A minibinder against an ATP-dependent DNA ligase from Actinomycetota

The binder covered a patch of the ligase made up of a short helix, the loops around it and parts of the neighboring strands. This surface mixed aliphatic side chains with glutamines and with charged residues of both signs. The target was an ATP-dependent DNA ligase from Actinomycetota, possibly only one domain of it, and the binder was a 63-residue miniprotein.

Target sequence: MLAAAGSLPRDDDRWGYEVKFDGIRALGYVEQNLRLYSRNGNEITPAWPEFAGIAPGTPPFVLDGEIVAITADGRTSFEALQPRMHQRNAAMIRSLAGSVPATYLIFDLLHIGDRSLVGLSYEQRRAILEQLGLEGRCWRVPPRLRGRGADVLAESKRLGLEGVVCKRLDSPYLAGRRSPWWTKVKNVNEQEVVIVGWKPGNGRRSGRIGSLLMAVSDTAGQLTYVGNVGTGFSAAALEELQASLARIRTEKPTVAADVRDVVWVAPELVGEVSFTEWTGDGRLRHPSWRGLRPDKSPREVVREPTAGGR

Starting binder sequence: MSKLEKIEARGTTYFIHSSRNPLAKRTRYLVFTKSPKGVVEVFAELDTAAEAAAVRAEAIRRQ

Predicted complex (target, then binder):
């Protein structure tokens, strides 16, 4: 179930509130062993060996949650996860699990034994989930927040958190669907983008990246150019991007844009940027790179309303 | 408004959850149990307060 962007609901009595965590959406199939799947249905289990102990015996169950990196001050850092998201080397995975510890934050229960729970209310699924005793070094069930949505959102902002998710208490789980019964309210403007090309840096140095060309899909499924991002990259991120972009290079323009000296790529990579506002021309103003989103499909990348409803 | 009741009976814990379903415009009841070994399962989904009271009475009788 995918959250819709929106504003705080008016009737607190019908809504539960959770912290919006910045990480990777993951389904957990818990049987004899844990199996983790990304939002796109890809198995990601080998990248997260620290979650292997999440098998509390019986019966089998299916979890919904977020894989995050939690800093010492209690914030999540999506940037801290970047080195782990593409890692396939077993020794490096073990090393990164020690130096970049991750936590699986479990917020829903979809199945227990041979019984589907998706037809139950959110409140009922949480009541069962909270009795499973899912707490370990690297996983837990975060508490539901108490109080009014306005106070919870204001506290999330003071703590520097991404925002809140408002969940309709009486709502069923809509697998694979976006629903306003889960409404995300963000403290900052963020937008997912499809990478459609790149431009070399100053002086055209050996194909090094200067900026990325970004696009989103319109309602007809056509890619629309939304600007370039040239800041917010670490040296490690640029190295990874350079390798990934080289593998998907194409000769033909991927989107209509009035931009020169572009190395075009197939529209296969999804990233995320922070920005100040959308321009009147449909461009992202002051974009800053936040990282790749390998958990997201290019077809899902559409312009989202900002906190102000634009 | 929802409630969650908890009744211990010989090592088994009965959880009785009640909530209003606005789509159906009535109160729904969920009973789930936790065994002495920690096994959680859905026991019943119930439509009436009388059915929930019968489950409650049986759990109390088993204490």
């Amino acid at each position: 179930m995918l959250a819709a962007a929106g504003s705080l609901p008016r009737d607190d009595d019908r809504w539960g509130y959770e912290v919006k965590f910045d990480g990777i959406r993951a389904l957990g199939y818990v049987e004899q062993n844990l199996r983790l799947y990304s939002r796109n249905g890809n198995e990601i289990t080998p990248a997260w060996p620290e979650f292997a102990g999440i098998a509390p015996g019986t019966p089998p169950f299916v979890l919904d949650g977020e894989i995050v990196a939690i800093t010492a001050d209690g914030r999540t850092s999506f940037e801290a996860l970047q080195p782990r998201m593409h890692q396939r080397n077993a020794a490096m995975i073990r090393s990164l699990a020690g130096s970049v510890p991750a936590t699986y934050l479990i917020f829903d229960l979809l199945h227990i034994g041979d019984r589907s729970l998706v037809g139950l209310s959110y409140e009922q699924r949480r009541a069962i989930l909270e009795q499973l005793g899912l707490e370990g070094r690297c996983w837990r069930v975060p508490p539901r927040l108490r109080g009014r949505g306005a106070d919870v959102l204001a506290e999330s902002k003071r703590l520097g958190l991404e925002g809140v998710v408002c969940k309709r208490l009486d709502s069923p789980y809509l697998a694979g669907r976006r629903s306003p019964w889960w409404t995300k309210v963000k403290n900052v403007n963020e937008q997912e983008v499809v990478i459609v090309g790149w431009k070399p840096g100053n002086g055209r140095r050996s194909g090094r990246i200067g900026s990325l060309l970004m696009a989103v899909s319109d309602t007809a499924g056509q890619l629309t150019y939304v600007g370039n991002v040239g800041t917010g990259f670490s040296a490690a991120a640029l190295e990874e991007l350079q390798a990934s972009l080289a593998r998907i290079r194409t000769e033909k323009p991927t989107v209509a844009a009035d931009v020169r000296d572009v190395v075009w790529v197939a529209p296969e990579l999804v990233g995320e940027v922070s920005f100040t506002e959308w321009t009147g021309d449909g461009r992202l103003r002051h974009p800053s790179w936040r990282g790749l989103r390998p958990d997201k499909s290019p077809r899902e990348v559409v312009r989202e309303p900002t906190a102000g409803g634009r | 408004m929802s409630k969650l009741e908890k009744i211990e009976a010989r090592g088994t814990t009965y959880f009785i959850h009640s909530s209003r379903n606005p789509l159906a415009k009535r109160t729904r009841y969920l009973v789930f149990t936790k065994s002495p070994k920690g096994v959680v399962e859905v026991f019943a989904e119930l439509d009436t307060a009388a059915e929930a009271a019968a489950v409650r009475a049986e759990a109390i009788r088993r204490q």

All structures and outcomes here came from a model's prediction of the interface, and none was measured in a laboratory.

In the starting model, the binder's second, third and fourth strands supplied most of the contacts. Binder residues Phe15, His17, Leu30, Phe32 and Lys34 lay along the target helix that runs from Glu123 to Leu132. On the fourth strand, Val39, Val40, Val42 and Glu45 faced a region that included target Pro59, Ile112, Arg115 and Leu120. In the binder's loops, Ser2 hydrogen-bonded to target Glu123 and Pro22 rested against target Asp170. Each variant carried one substitution in the binder and was compared with the working design, the best sequence up to that point.

With P22L, predicted binding was greatly improved. The original proline, in the loop after the binder's second strand, had only leaned on target Asp170. The leucine made contact with target Arg14 and formed a hydrogen bond to Asp170 through its backbone. Proline has no amide hydrogen to donate and restricts the shape of a loop, so replacing it may have freed the backbone to pair with the target. The substitution was carried into the working design.

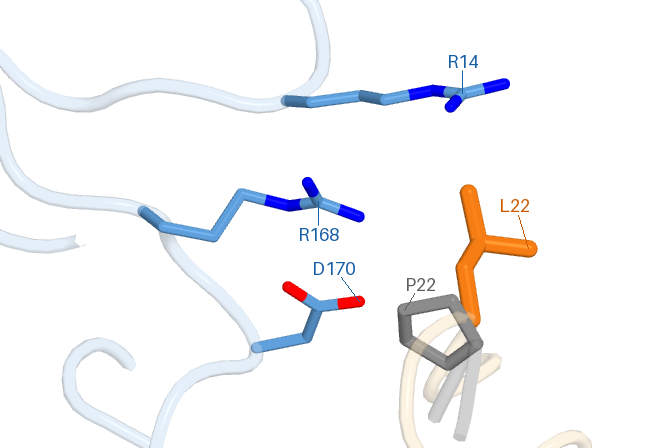
P22L near target Arg14, Arg168 and Asp170, with the old side chain in gray, the new one in orange and the target's residues in blue. Only one of the repeated predictions is pictured each time, with dashes for its possible hydrogen bonds; only those that persist from model to model count as bonds in the text.

E45Q ranked lower than the working design and was dropped. On the binder's fourth strand, Glu45 had formed a salt bridge with target Arg115 while lying against Leu120. Glutamine, similar in size but neutral, kept the Leu120 contact and lost the bridge. A new backbone hydrogen bond from binder Val42 to Arg115 did not make up the difference, which suggested that the negative charge mattered.

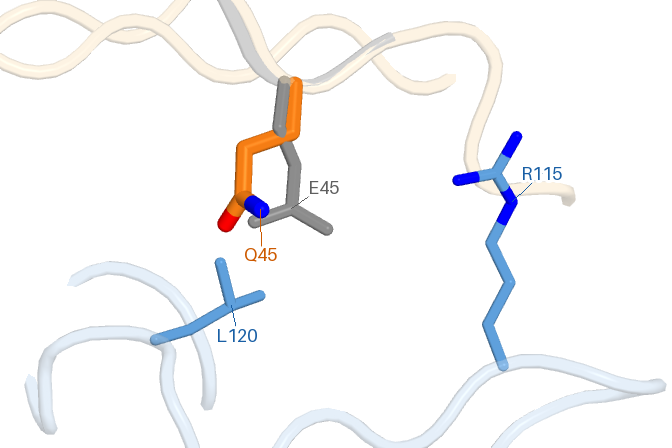
E45Q beside target Arg115 and Leu120.

For H17K, the predicted effect was strongly negative. His17, on the second strand, had sat against Glu123 and Gln124 of the target helix. With lysine there, the model could not place the binder reliably, so no new contacts could be read. A positive charge near Glu123 might have looked attractive, but a flexible chain was perhaps a poor replacement for the compact ring. The histidine stayed.

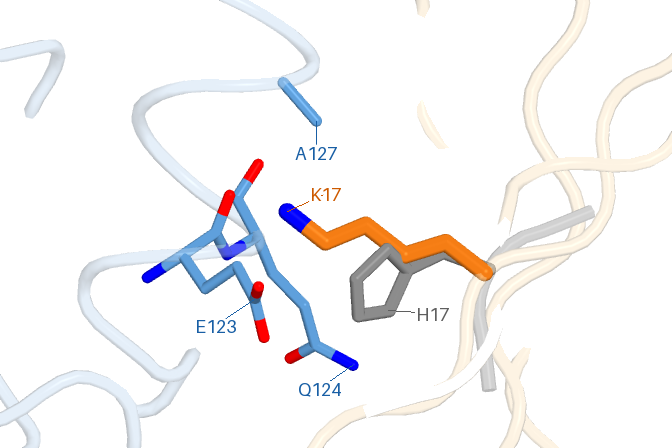
H17K, laid onto the earlier design's pose, with target Glu123, Gln124 and Ala127.

E41I sent computed binding down sharply and was discarded. Glu41, on the fourth strand, had made no consistent contact with the target, yet the isoleucine variant had no dependable bound position. The contacts did not explain this result. It did show that a residue without a partner on the target was not necessarily free to change.

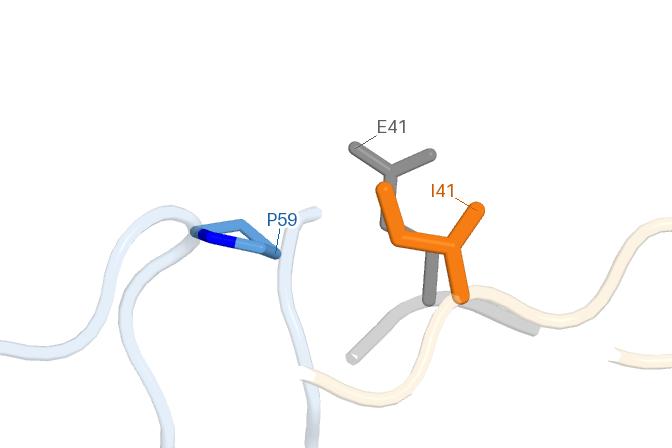
E41I, laid onto the earlier design's pose, with target Pro59.

S19G was expected to help. Ser19, on the second strand, had only grazed target Glu123 and Gln124, and the glycine had no lasting contact of its own. Nearby, however, binder His17 gained a hydrogen bond to Gln124. Removing the side chain, or loosening the backbone, may have let the strand settle more closely against the helix. The working design now carried S19G+P22L.

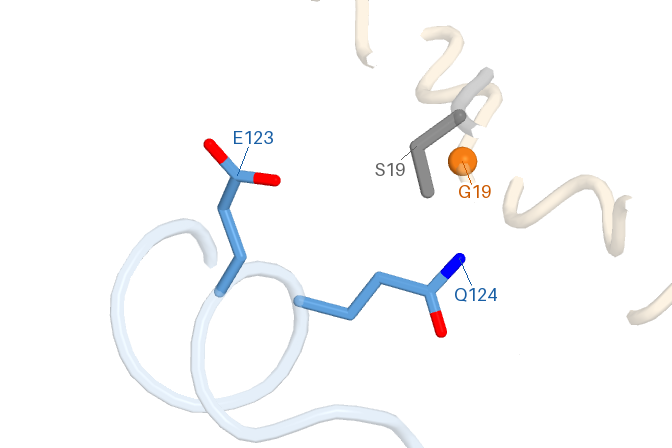
S19G next to target Glu123 and Gln124.

Predicted binding was reduced by E45R. Like the glutamine tried earlier, arginine still lay against target Leu120 but could not form the salt bridge with Arg115. It also brought a positive charge to a site next to a positive target residue. Both results were consistent with a preference for an acid here, and Glu45 was retained.

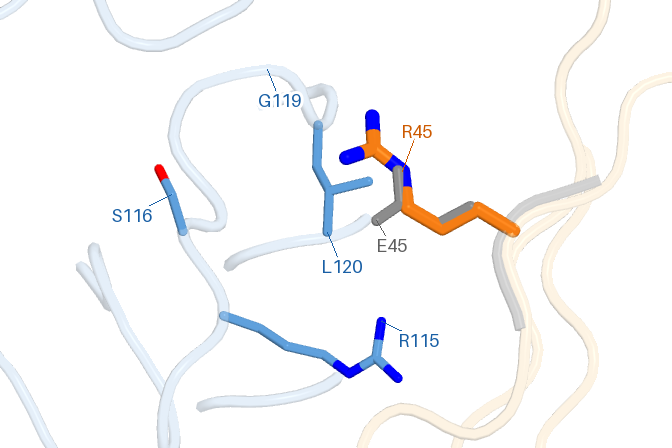
E45R with target Arg115, Ser116, Gly119 and Leu120.

L22R ranked higher than the working design. In that design's model, the leucine in the binder loop touched target Asp170, Ser171 and Trp181, and its backbone was hydrogen-bonded to the backbone of Asp170. Arginine preserved that bond, lay against Arg168, Asp170 and Trp181, and added a salt bridge with Asp170. Its long side chain could offer both a surface for the tryptophan and a charge for the aspartate, which apparently outweighed the nearby like charge of Arg168. The substitution was kept, making the working design S19G+P22R relative to the start.

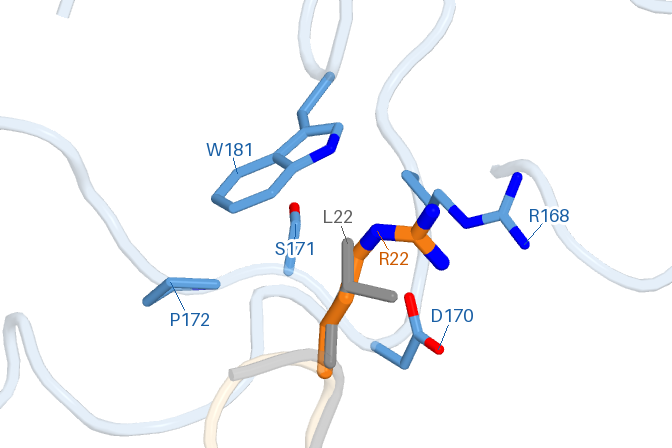
L22R among target Arg168, Asp170, Ser171, Pro172 and Trp181.

V39I left predicted binding essentially unchanged. Valine and isoleucine, at this position on the fourth strand, both rested on target Pro59. Both are branched, nonpolar residues that suit a strand, and the extra carbon found no new partner. The working design kept its valine.

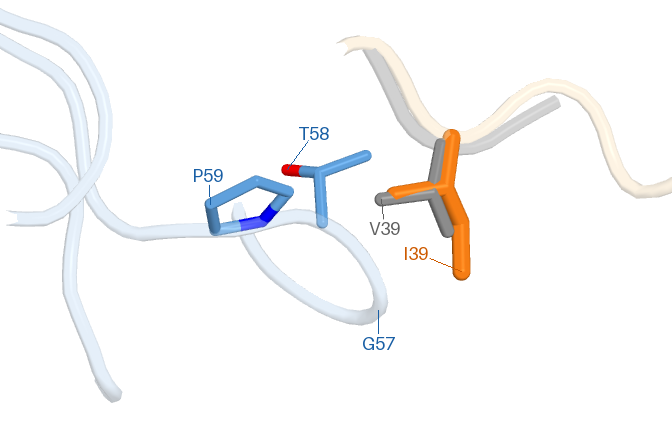
V39I near target Gly57, Thr58 and Pro59.

Computed binding went down with F32Y. From the third strand, Phe32 had covered Ala127, Ile128 and Gln131 on the target helix, whereas tyrosine held only the Ile128 contact. Other contacts shifted too. Binder His17 traded its hydrogen bond to Gln124 for one involving the backbone, Arg28 gained a backbone hydrogen bond to the same residue, and Leu23 met target Trp181. A salt bridge that binder Arg20 had been making with target Asp170 disappeared. The added hydroxyl probably fitted poorly against this largely nonpolar part of the helix, and the variant was set aside.

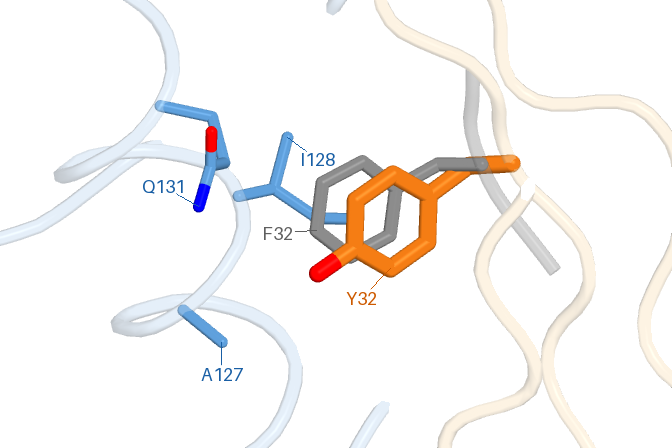
F32Y against target Ala127, Ile128 and Gln131.

K34Q was expected to hurt and was not adopted. Lys34, on the third strand, had hydrogen-bonded to the backbone of target Gln131, while the glutamine hardly reached that residue. Backbone carbonyls near the end of a helix are good partners for a lysine's charged amine, and the shorter, neutral side chain probably could not fill that role.

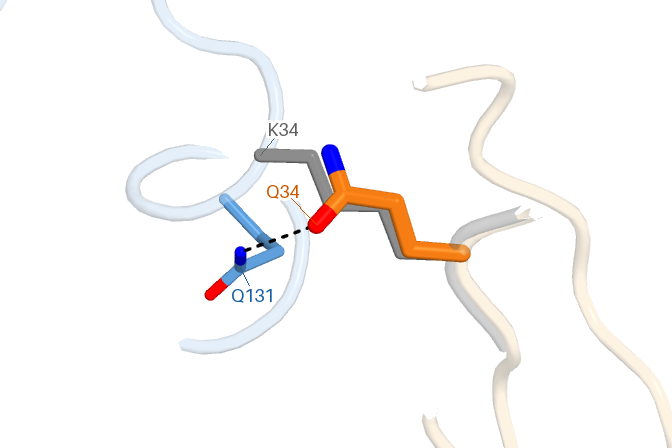
K34Q beside target Gln131.

E45D ranked far lower than the working design. Aspartate kept the negative charge but was one carbon shorter, and it only brushed target Arg115 and Leu120. The salt bridge at this position was gone, as was the one between binder Arg20 and target Asp170. Glutamine and arginine had at least stayed against Leu120, which may explain why their penalties were milder. The position seemed to need reach as well as charge, so glutamate remained.

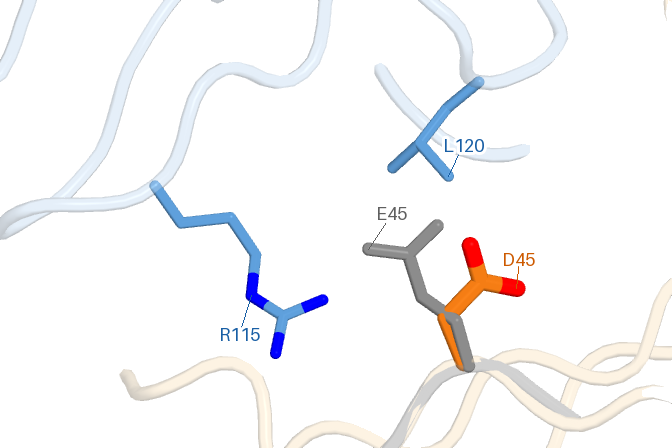
E45D with target Arg115 and Leu120.

The predicted effect of V42M was negative. Val42, on the fourth strand, had lain against target Arg115. Methionine kept that contact and extended to Leu117, but binder Glu45 lost its salt bridge with Arg115. The larger side chain may have disturbed the arginine's placement, giving up a useful charge pair for a little more nonpolar contact. The valine was kept.

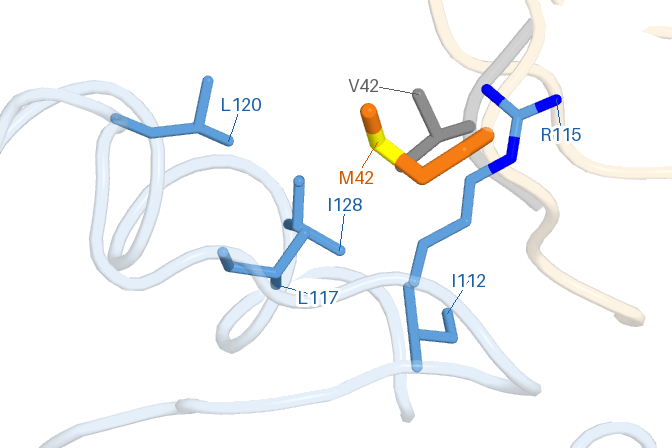
V42M among target Ile112, Arg115, Leu117, Leu120 and Ile128.

With R28K, computed binding stayed about level, and the working design was left as it was. Both basic side chains at this third-strand position made only marginal contact with target Gln124. The salt bridge between binder Arg22 and target Asp170 vanished without an evident cost, so that bridge alone may not have accounted for the earlier gain from L22R.

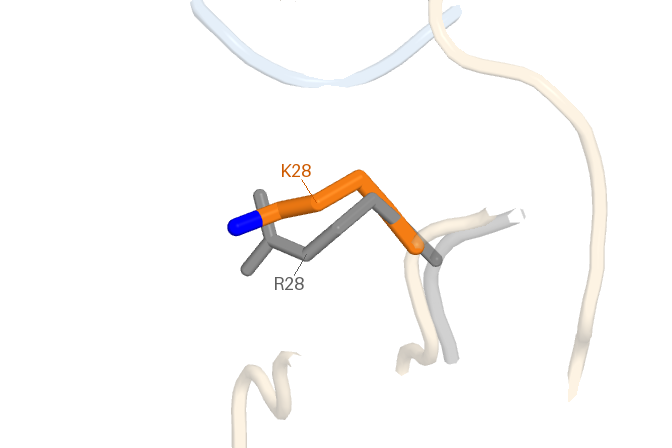
R28K, with no target residue close enough to be drawn.

Y29F ranked about the same as the working design and was not carried forward. Tyrosine and phenylalanine, also on the third strand, each scarcely met target Gln124, so the hydroxyl appeared to offer little to the interface. Binder Arg20 again lost its salt bridge with Asp170. Since the rank held here, that loss was unlikely to be the main reason that F32Y and E45D had fallen.

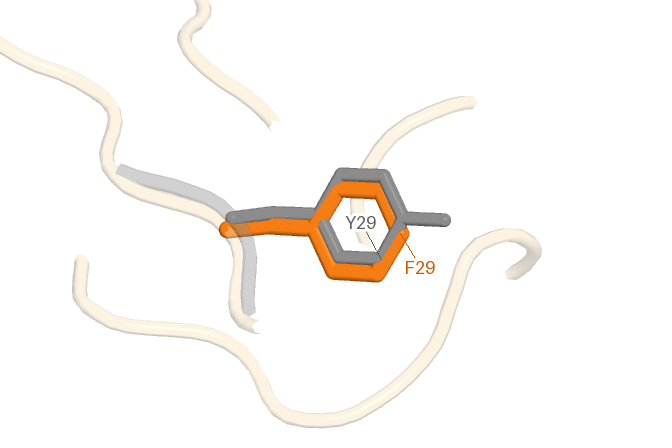
Y29F, with no target residue close enough to be drawn.

F15H reduced predicted binding and was dropped. Phe15, on the second strand, had lain against target Gln131, and histidine kept only a faint contact with it. The smaller, more polar ring probably covered the glutamine's side chain less well than the broad phenyl face had.

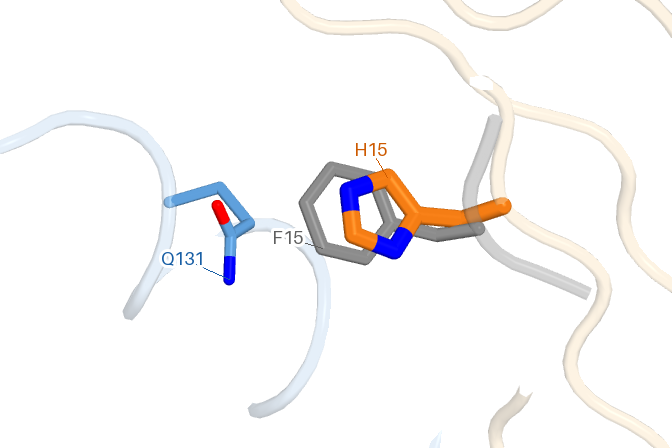
F15H next to target Gln131.

The best design overall was S19G+P22R, which ranked far higher than the start and had a confidently predicted interface. It retained the original contacts along the strands and added the hydrogen bond from His17 to target Gln124. Around the altered loop, binder Arg20 and Arg22 paired with target Asp170, Asn21 hydrogen-bonded to the backbone of Gly119, and Leu23 rested on Pro172.

Final binder sequence: MSKLEKIEARGTTYFIHSGRNRLAKRTRYLVFTKSPKGVVEVFAELDTAAEAAAVRAEAIRRQ

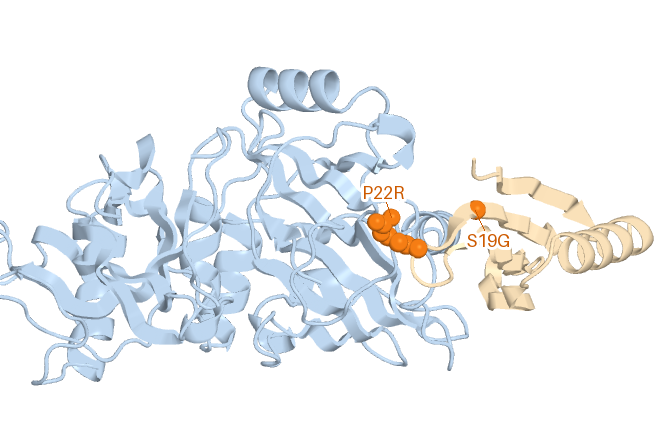
The whole final complex, with the target in pale blue, the binder in pale orange and the side chains that differ from the start as orange spheres.

Along the target helix, the predictions favored phenylalanine over the more polar rings tried at binder positions 15 and 32, histidine at 17 against Glu123 and Gln124, and a lysine at 34 able to reach the backbone of Gln131. Binder Leu30 and Val40 supplied further nonpolar contact, although neither was varied. At target Arg115 and Leu120, the preferred partner was an acid with the length of glutamate at 45, with a compact valine at 42. The gains came from glycine at 19 and from a residue at 22 whose backbone could bond to target Asp170, with arginine the best of those tried. Conservative changes at 28, 29 and 39 made little difference. The predictions argued against proline at 22, extra bulk at 42 and a neutral or positive residue at 45, and strongly against shortening Glu45, putting lysine at 17 or replacing Glu41 with isoleucine.